The target is the ferredoxin subunit of a non-heme iron oxygenase from Actinomycetota, possibly a single domain of it; such ferredoxins pass electrons to their partner enzymes. Its sequence is: MGADQVERGDVVEVRVDGCQLAIVRTQGDAYFAMDALCTHGRANLAEGFVDGDEIECPKHNGRFNVATGEAVAHPAKVSVRTHPCQVRDGRVEVQL

The binder is a nanobody, a single antibody domain that reaches its target mainly through three loops, CDR1, CDR2 and CDR3. Residues are numbered sequentially along each chain. The first parent is: EVQLVESGGGLVQAGGSLGLSCSASGLTVSEKINGWYRQAPGKQREFVARINSFGQTQYADTVKGRFTISRDNAKNTVYLQMNSLKPEDTAVYYCSSRSVGPDPYWGQGTLVTVSS

In silico complex, binder last:
């Protein structure tokens, strides 16, 4: 995907090889890739809200660090998998 | 064809209020992530407010407590109520609408000018 296809402070879903990934762009123009399905309730993080270094799950207000995937607030208890991610030639590249 | 049409922009005195509307056709706003963004001359477009399909809202820190995003599903319209306006709120305001994917729709923008 193109790097400008996600707004600063936002998140979008992409599908790569059948995997649903959430691509987060922070206000500081850093990009991160996570599994799109939240670890509880199977909510899609791409409908959630990016706040600083964290993303809030839309259904249960669980929060996760976008760089590490670690659960940082109740009710989330299990981390979300993250994937190495970089921007090259204006495109977001994710290592699965 | 999807269209988003902003309206309600204008000139307002500092401390005043203004309500913006984003009328949608070709999509259903209740099923989307809808947002308001703004761009002042010479600056990058910045996030103002967002409402997801669950009705949850998020605001930029610079507008929190002063602006309210809402929608009327029967009218297929998204609103931004702006209170306690400041000169730094002067910008062209754009509405957006998307599913979870990377392809948002954008309106043409409506100018809001806040005079001191």
């Amino acid at each position: 995907m193109g790097a400008d296809q996600v707004e600063r402070g936002d998140v979008v879903e992409v599908r790569v090889d059948g995997c649903q990934l959430a691509i987060v762009r922070t206000q500081g123009d850093a990009y991160f890739a996570m599994d799109a399905l939240c670890t509880h309730g199977r909510a899609n993080l791409a409908e959630g809200f990016v706040d600083g270094d964290e993303i809030e799950c839309p259904k249960h207000n669980g929060r996760f660090n976008v760089a590490t995937g670690e659960a940082v607030a109740h009710p989330a208890k299990v981390s979300v998998r993250t994937h190495p991610c970089q921007v090259r030639d204006g495109r977001v590249e994710v290592q699965l | 064809e999807v269209q988003l049409v902003e309206s309600g922009g204008g000139l307002v005195q500092a401390g005043g209020s203004l309500g913006l509307s984003c009328s949608a056709s070709g999509l259903t706003v209740s099923e989307k992530i809808n947002g308001w963004y703004r761009q002042a001359p010479g600056k990058q477009r910045e996030f103002v407010a967002r409402i997801n399909s669950f009705g949850q809202t998020q605001y930029a820190d610079t507008v929190k407590g002063r602006f309210t995003i809402s929608r009327d599903n029967a009218k297929n319209t998204v609103y931004l109520q702006m209170n306690s306006l400041k000169p730094e709120d002067t910008a062209v305001y754009y509405c957006s609408s998307r599913s979870v994917g990377p392809d948002p729709y954008w309106g043409q923008g409506t100018l809001v000018t806040v005079s001191s």

What does the site look like? It is a patch of the target rich in acids, Glu7, Asp10, Glu13 and Glu47, with Phe49, Val12 and Pro58 offering greasy surface among them. The parent already sets Arg50 and Arg98 against Asp10, and Arg45 against Glu7. Every structure and every binding outcome here is computed by a model; nothing has been measured.

Start in CDR2, with S53R/F54V. Ser53 hydrogen-bonds to the target's Glu47, and Phe54 packs on Glu47, Pro58 and Lys59. Does a positive charge make up for a smaller hydrophobic side chain? Together, the replacements are expected to hurt, so the parent stays. Arg53 does form a salt bridge with Glu47, but Val54 holds no steady contact. Probably the short side chain gives up too much surface, though the pair can't be separated.

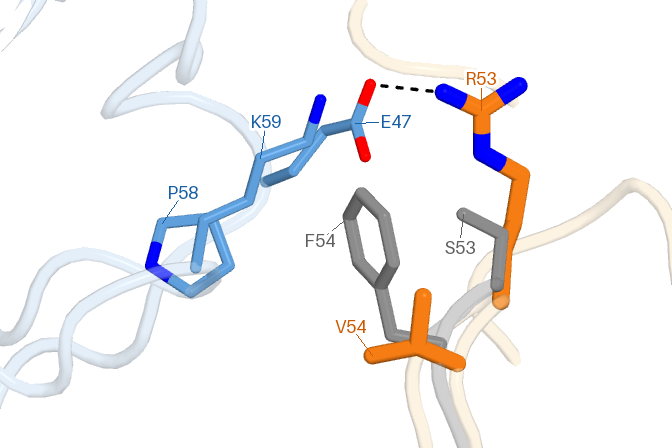
Close-up of S53R and F54V beside the target's Glu47, Pro58 and Lys59, with old side chains in gray, new ones in orange and target residues in blue. Only one of the repeated predictions is pictured each time, with dashes for its possible hydrogen bonds; a bond that most other predictions lack is treated as absent in the text.

Now CDR3: what happens with R98K/G101A? Arg98 makes a salt bridge with Asp10 and hydrogen-bonds to the backbone of Val11, while Gly101 only grazes Val12 and Glu13. Predicted affinity stays about level, and the parent is kept. Lys98 reproduces both of the arginine's contacts, and Ala101 sits as lightly as the glycine did. The likely reason is that lysine keeps the positive charge.

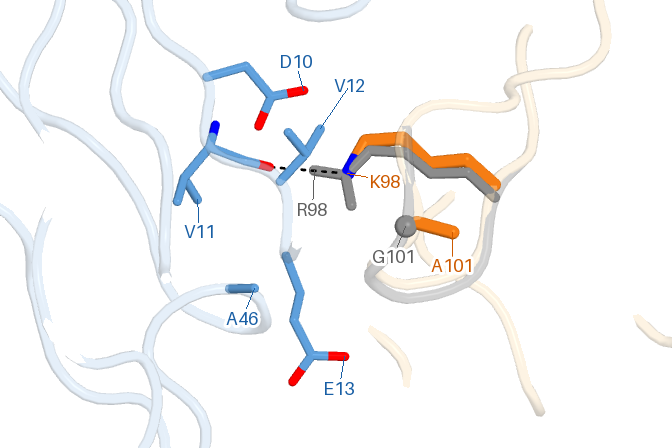
Close-up of R98K and G101A near the target's Asp10, Val11, Val12, Glu13 and Ala46.

Can CDR2 do without its own arginine? Take R50L/T57L. Arg50 packs on Asp10 and Phe49 and makes a salt bridge with Asp10; Thr57 lightly touches Phe49. Predicted affinity decreases sharply, and the parent stands. The model finds no dependable placement for this variant, so its new contacts can't be read. Leucine has no charge to offer Asp10, which may be much of the trouble.

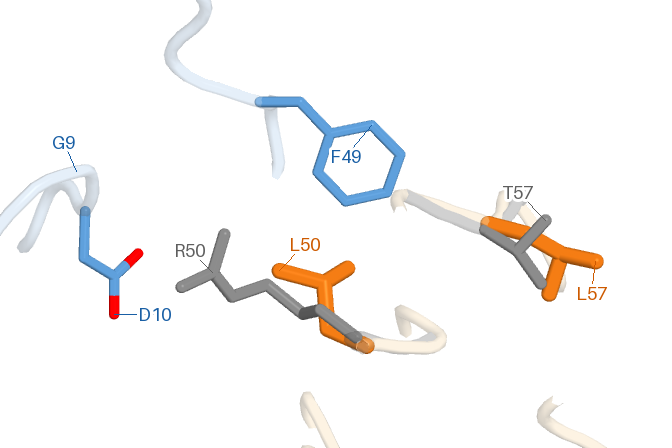
Close-up of R50L and T57L, laid onto the earlier design's pose, with the target's Gly9, Asp10 and Phe49.

What if position 53 turns greasy while an acid in CDR3 grows longer, as in S53I/D103E? Ser53 hydrogen-bonds to Glu47, and Asp103 to the target's Gln5. This variant is expected to hurt, and it is set aside. Ile53 only brushes Glu47, Glu103 finds no steady partner, and the neighboring Phe54 loses its packing on Glu47. Isoleucine can't hydrogen-bond through its side chain, which probably contributes.

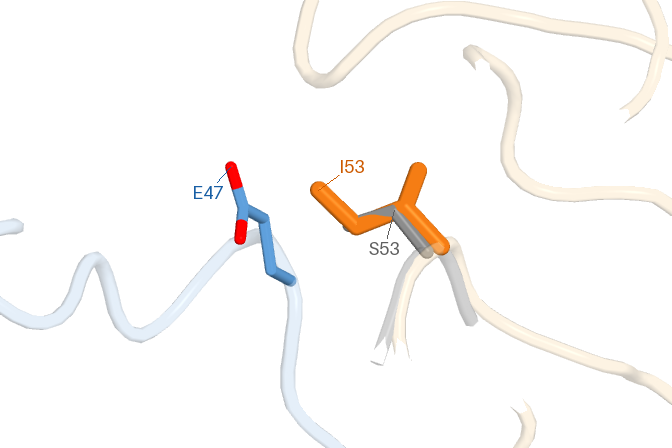
Close-up of S53I beside the target's Glu47.

Would polar and aromatic side chains serve at the center, with I33N/R50Y? Ile33, in CDR1, packs on Glu47; Arg50 pairs with Asp10 and packs on Phe49. The variant is expected to hurt badly, and the parent remains. Again no reliable pose emerges. Tyrosine could still stack on a greasy neighbor, but it carries no positive charge for Asp10, a plausible part of the loss.

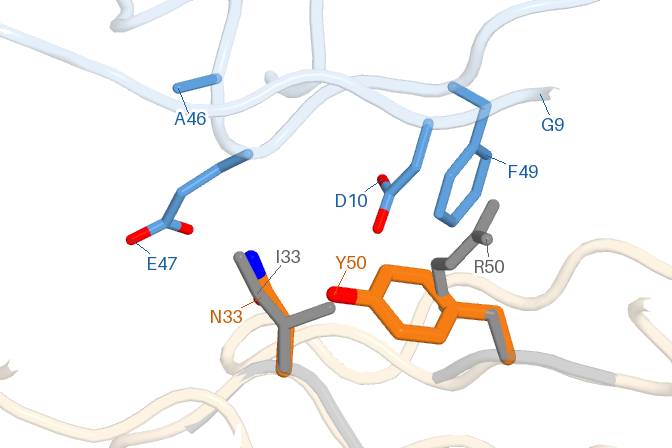
Close-up of I33N and R50Y, laid onto the earlier design's pose, with the target's Gly9, Asp10, Ala46, Glu47 and Phe49.

How much do Asn52 and Phe54 matter? Try N52M/F54G. Asn52 hydrogen-bonds to the backbone of Glu47 and packs on Phe49; Phe54 covers Glu47, Pro58 and Lys59. Predicted affinity falls heavily, so neither replacement is kept. The model can't place the variant with confidence. One replacement removes a polar group and the other an entire side chain, and either could be to blame.

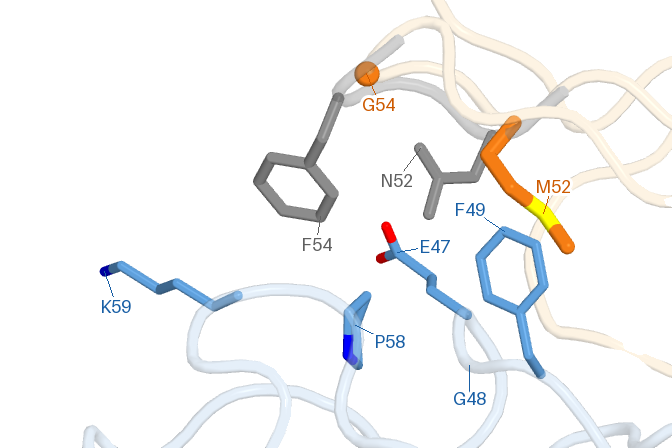
Close-up of N52M and F54G near the target's Glu47, Gly48, Phe49, Pro58 and Lys59.

Suppose two hydrophobic residues facing the acids both become arginine: I33R/V100R. Ile33 packs on Glu47. Val100, in CDR3, packs on Glu13, Ala46 and Glu47 and shares a backbone-to-backbone hydrogen bond with Glu13. Predicted affinity increases greatly, and both arginines enter the new parent. Arg33 makes a salt bridge with Asp10, hydrogen-bonds to the backbone of Ala46, Glu47 and Gly48, and packs on Phe49. Arg100 keeps the backbone bond and adds salt bridges with Glu13 and Glu47. Opposite charges seem the natural explanation, though the two gains aren't separated.

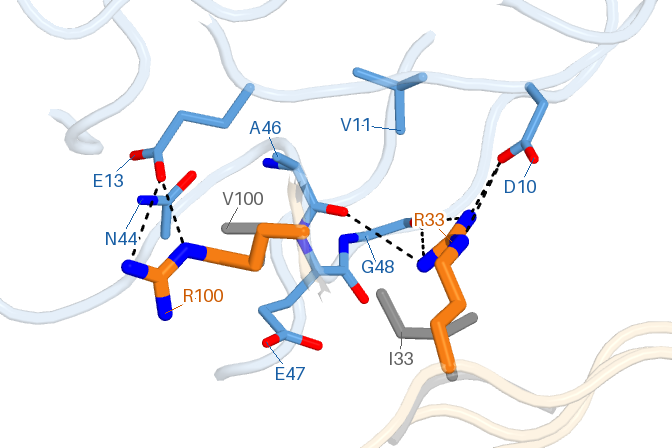
Close-up of I33R and V100R with the target's Asp10, Val11, Glu13, Asn44, Ala46, Glu47 and Gly48.

Return to the first question with a different partner: S53R/F54Y. In this parent Ser53 hydrogen-bonds to Glu47, and Phe54 packs on Glu47 and Pro58. The variant is expected to help, and both replacements are carried forward. Arg53 now packs on Glu47, while Tyr54 covers Glu47, Pro58 and Lys59. Tyrosine keeps the aromatic ring that valine lacked, which may be why this pairing fares better than the earlier one, although the parent has changed too.

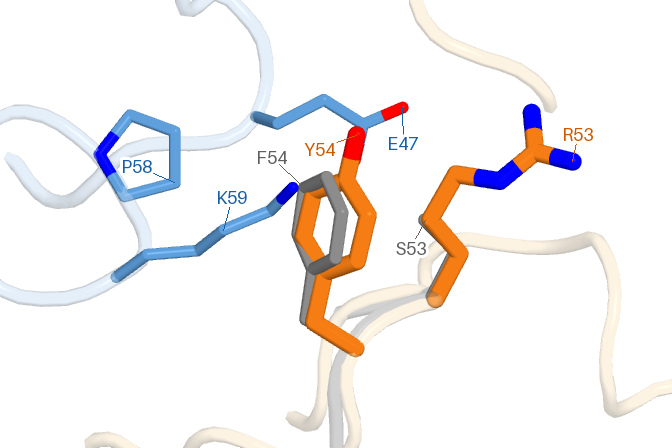
Close-up of S53R and F54Y beside the target's Glu47, Pro58 and Lys59.

Can tyrosine stand in for the new Arg33, with proline next to the CDR2 arginine's neighbor, in R33Y/N52P? Arg33 pairs with Asp10 and hydrogen-bonds to the backbone of Glu47 and Gly48; Asn52 hydrogen-bonds to the backbone of Glu47 and packs on Phe49. Predicted affinity drops steeply, and the parent holds. No trustworthy pose is available. Tyrosine lacks the charge and proline lacks asparagine's polar side chain, so both probably cost something.

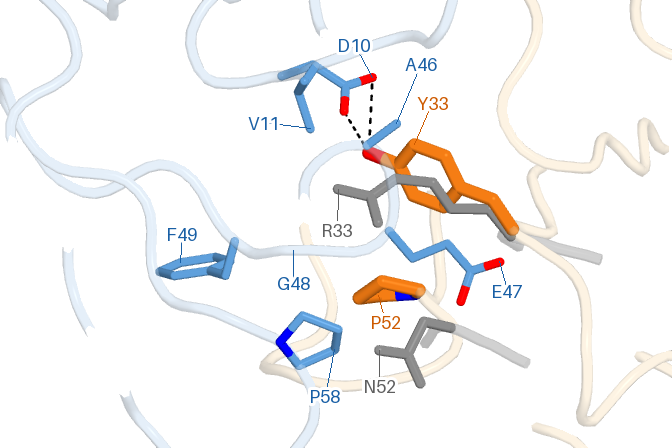
Close-up of R33Y and N52P near the target's Asp10, Val11, Ala46, Glu47, Gly48, Phe49 and Pro58.

What about residues that touch nothing? In E31R/P104A, neither Glu31 in CDR1 nor Pro104 in CDR3 has a steady target contact. Even so, predicted affinity increases, and both replacements join the parent. Arg31 and Ala104 remain without contacts; the one visible gain is framework Trp106 packing on Glu7. Exchanging a negative charge for a positive one may suit an acidic surface even at a distance, but the contacts don't settle it.

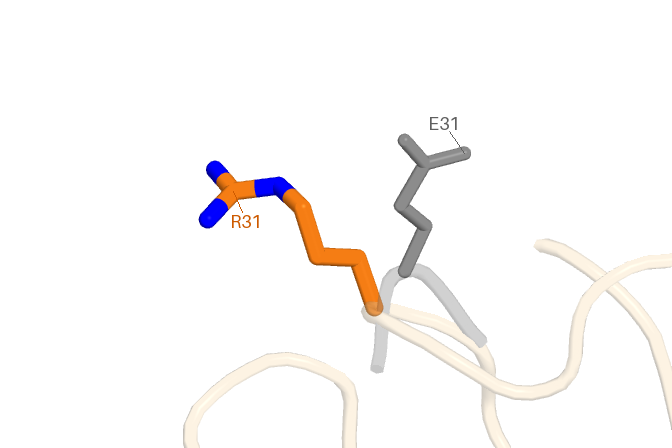
Close-up of E31R, with no target residue close enough to be drawn.

Would aromatic rings enrich CDR3, as in R98Y/P102Y? Arg98 holds Asp10 by a salt bridge and hydrogen-bonds to the backbone of Val11; Pro102 packs on Gln5 and Val12. The variant is expected to hurt greatly, leaving the parent in place. Tyr98 still hydrogen-bonds to Asp10, and Tyr102 reaches more residues, adding Met1 and Val14. Yet Arg100 loses its backbone bond to Glu13. More contact doesn't compensate here, perhaps because the salt bridge is gone.

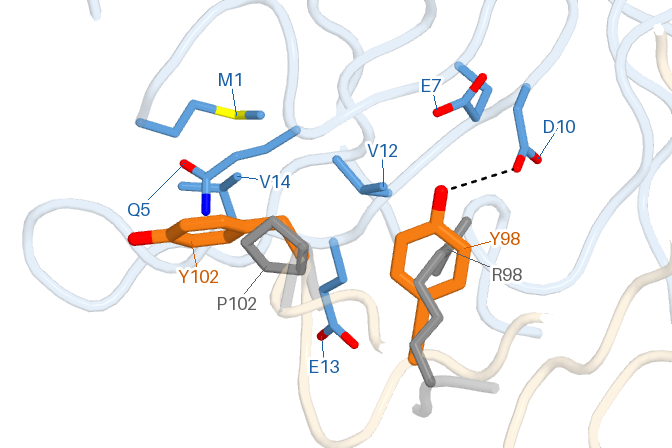
Close-up of R98Y and P102Y with the target's Met1, Gln5, Glu7, Asp10, Val12, Glu13 and Val14.

Is Arg100 itself needed? Consider Q56G/R100P. Gln56 packs on Phe49 and hydrogen-bonds to the backbone of Lys59; Arg100 bridges Glu13 and Glu47. Predicted affinity decreases, so the parent survives. Gly56 merely skims Phe49. Pro100 keeps the backbone bond with Glu13 and some packing on Glu47, but not the salt bridges. Lost charge and lost side-chain surface both look likely to matter.

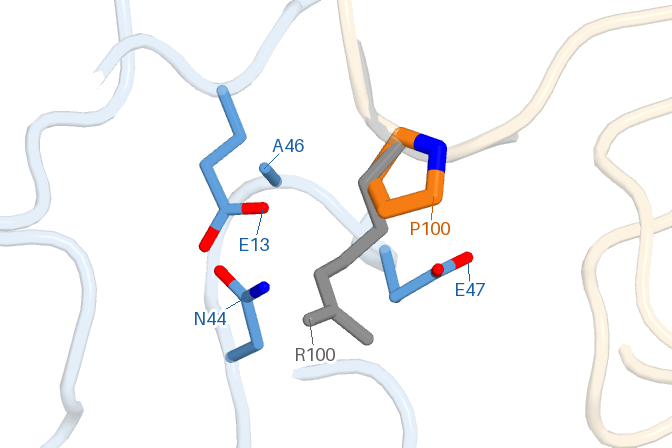
Close-up of R100P with the target's Glu13, Asn44, Ala46 and Glu47.

Does a greasy residue fit at 52, with a small polar one at 102? In N52L/P102T, Asn52 hydrogen-bonds to the backbone of Glu47 and packs on Phe49, and Pro102 packs on Gln5 and Val12. Predicted affinity declines by a large margin, and the parent is unchanged. Thr102 keeps those contacts and adds Met1, but Leu52 only skims Glu47 and Gly48. Leucine can't replace the hydrogen bond, a probable share of the loss.

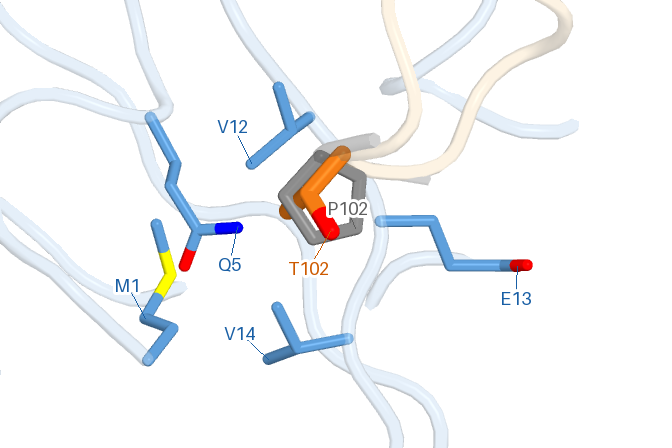
Close-up of P102T with the target's Met1, Gln5, Val12, Glu13 and Val14.

If arginines do well, might lysine do well at 52? Here is N52K/T57N, replacing the same Asn52 contacts and a Thr57 that just touches Phe49. The variant is expected to hurt severely, so the parent goes on. With no confident placement, the contacts can't explain why. Positive charge, it seems, isn't welcome everywhere, though Asn57 may share the blame.

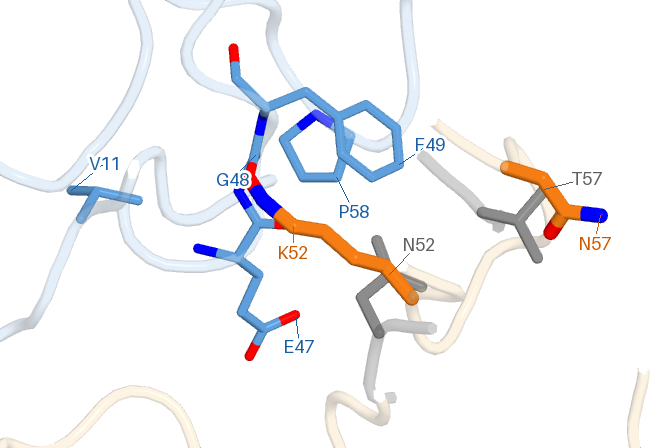
Close-up of N52K and T57N near the target's Val11, Glu47, Gly48, Phe49 and Pro58.

Lysine passed quietly at 98; does it at 50? In R50K/Y54T, Arg50 pairs with Asp10, packs on Phe49 and hydrogen-bonds to the backbone of Gly9, while Tyr54 packs on Glu47, Pro58 and Lys59. Predicted affinity plunges, and neither replacement is adopted. Lys50 retains the salt bridge and the packing on Phe49 but loses the bond to Gly9; Thr54 makes no steady contact. The missing aromatic ring is a likely contributor, since the charge is still there.

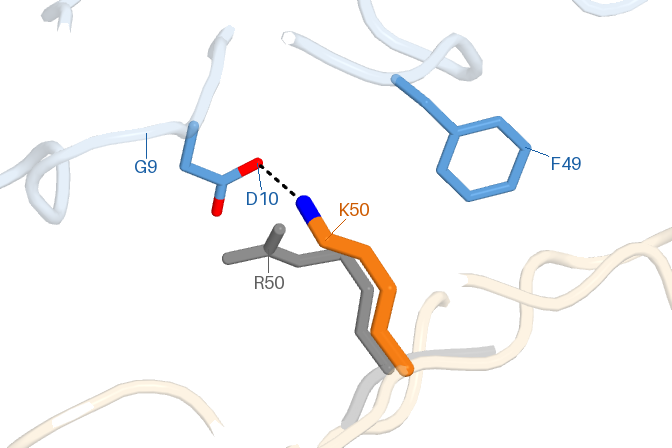
Close-up of R50K with the target's Gly9, Asp10 and Phe49.

And an acid at 52, with an amide at 54? N52E/Y54Q replaces Asn52, bonded to the backbone of Glu47, and Tyr54 with its broad packing. This is expected to hurt a great deal, and the parent stays put. Glu52 packs on Phe49 but brings a negative charge near Asp10, and like charges repel, a reasonable suspect. Gln54 bonds to the backbone of Glu47 and packs on Phe49, while Arg45 loses its salt bridge with Glu7.

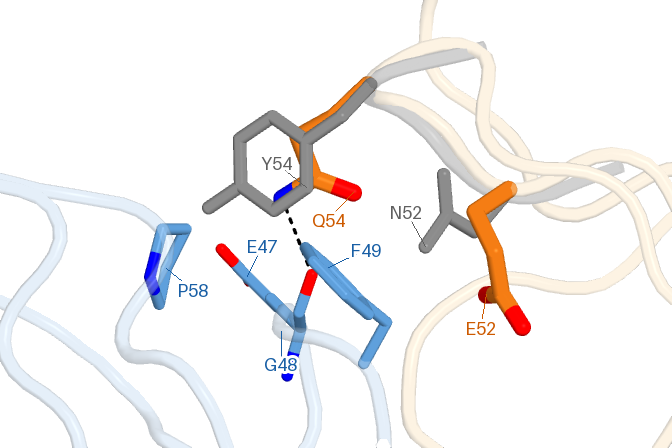
Close-up of N52E and Y54Q, with the old binder laid onto the new pose, near the target's Glu47, Gly48, Phe49 and Pro58.

What if both central arginines go, in R33I/R100P? Arg33 pairs with Asp10 and bonds to the backbone of Ala46, Glu47 and Gly48; Arg100 bridges Glu13 and Glu47. Predicted affinity collapses, so both arginines remain. Ile33 packs on Glu47 alone, and Pro100 keeps its backbone bond to Glu13. Arg53 gains a salt bridge with Glu47, but that evidently doesn't make up for the charges removed.

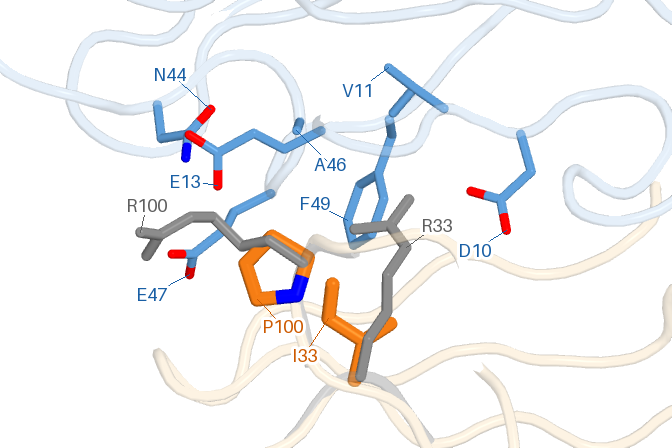
Close-up of R33I and R100P with the target's Asp10, Val11, Glu13, Asn44, Ala46, Glu47 and Phe49.

Finally, is any positive charge enough at 100? In Q56N/R100K, Gln56 packs on Phe49 and bonds to the backbone of Lys59, and Arg100 makes its two salt bridges. The variant is expected to hurt, and the parent stands. Asn56 keeps only the packing. Lys100 still packs on Glu13 and Glu47 but shows no salt bridge, so the loss of those pairings may explain part of the result.

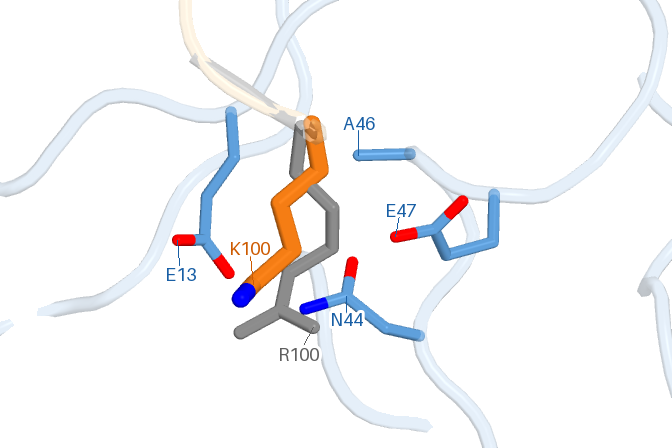
Close-up of R100K with the target's Glu13, Asn44, Ala46 and Glu47.

The best design overall is therefore the parent carrying I33R/V100R, S53R/F54Y and E31R/P104A, with a predicted affinity far above that of the starting nanobody: EVQLVESGGGLVQAGGSLGLSCSASGLTVSRKRNGWYRQAPGKQREFVARINRYGQTQYADTVKGRFTISRDNAKNTVYLQMNSLKPEDTAVYYCSSRSRGPDAYWGQGTLVTVSS

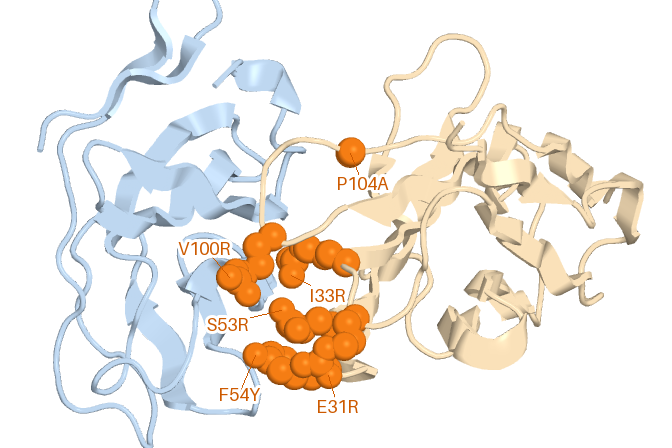
The whole final complex, with the target in pale blue, the binder in pale orange and the side chains that differ from the start as orange spheres.

So what does this target want from a binder? The predictions favor positive charge set against its acids. Arg33 and Arg50 face Asp10, and Arg100 faces Glu13 and Glu47; every variant that replaces one of these arginines is predicted to be worse, always alongside a second replacement. Position 98 also appears to want a positive charge, with lysine tolerated there in the starting design.

Charge is not the whole answer. Position 52 favors asparagine, small and polar: methionine, proline, leucine, lysine and glutamate all accompany large predicted losses, though never alone. Position 54 favors a large aromatic side chain over Pro58 and Lys59, with tyrosine in the best design and valine, glycine, threonine and glutamine all in losing pairs. Gln56 looks worth keeping for Phe49 and the backbone of Lys59, and Pro102 for Gln5 and Val12, but the evidence for both is tangled with their partners. Arg53 is less certain still, since its outcome changes with its neighbor and the parent.

What should a designer avoid? The predictions speak against uncharged side chains opposite Asp10, an added acid near it, and small or flexible residues where the aromatic ring sits. They also warn that extra contacts, as with the tyrosines in CDR3, don't guarantee a better predicted binder.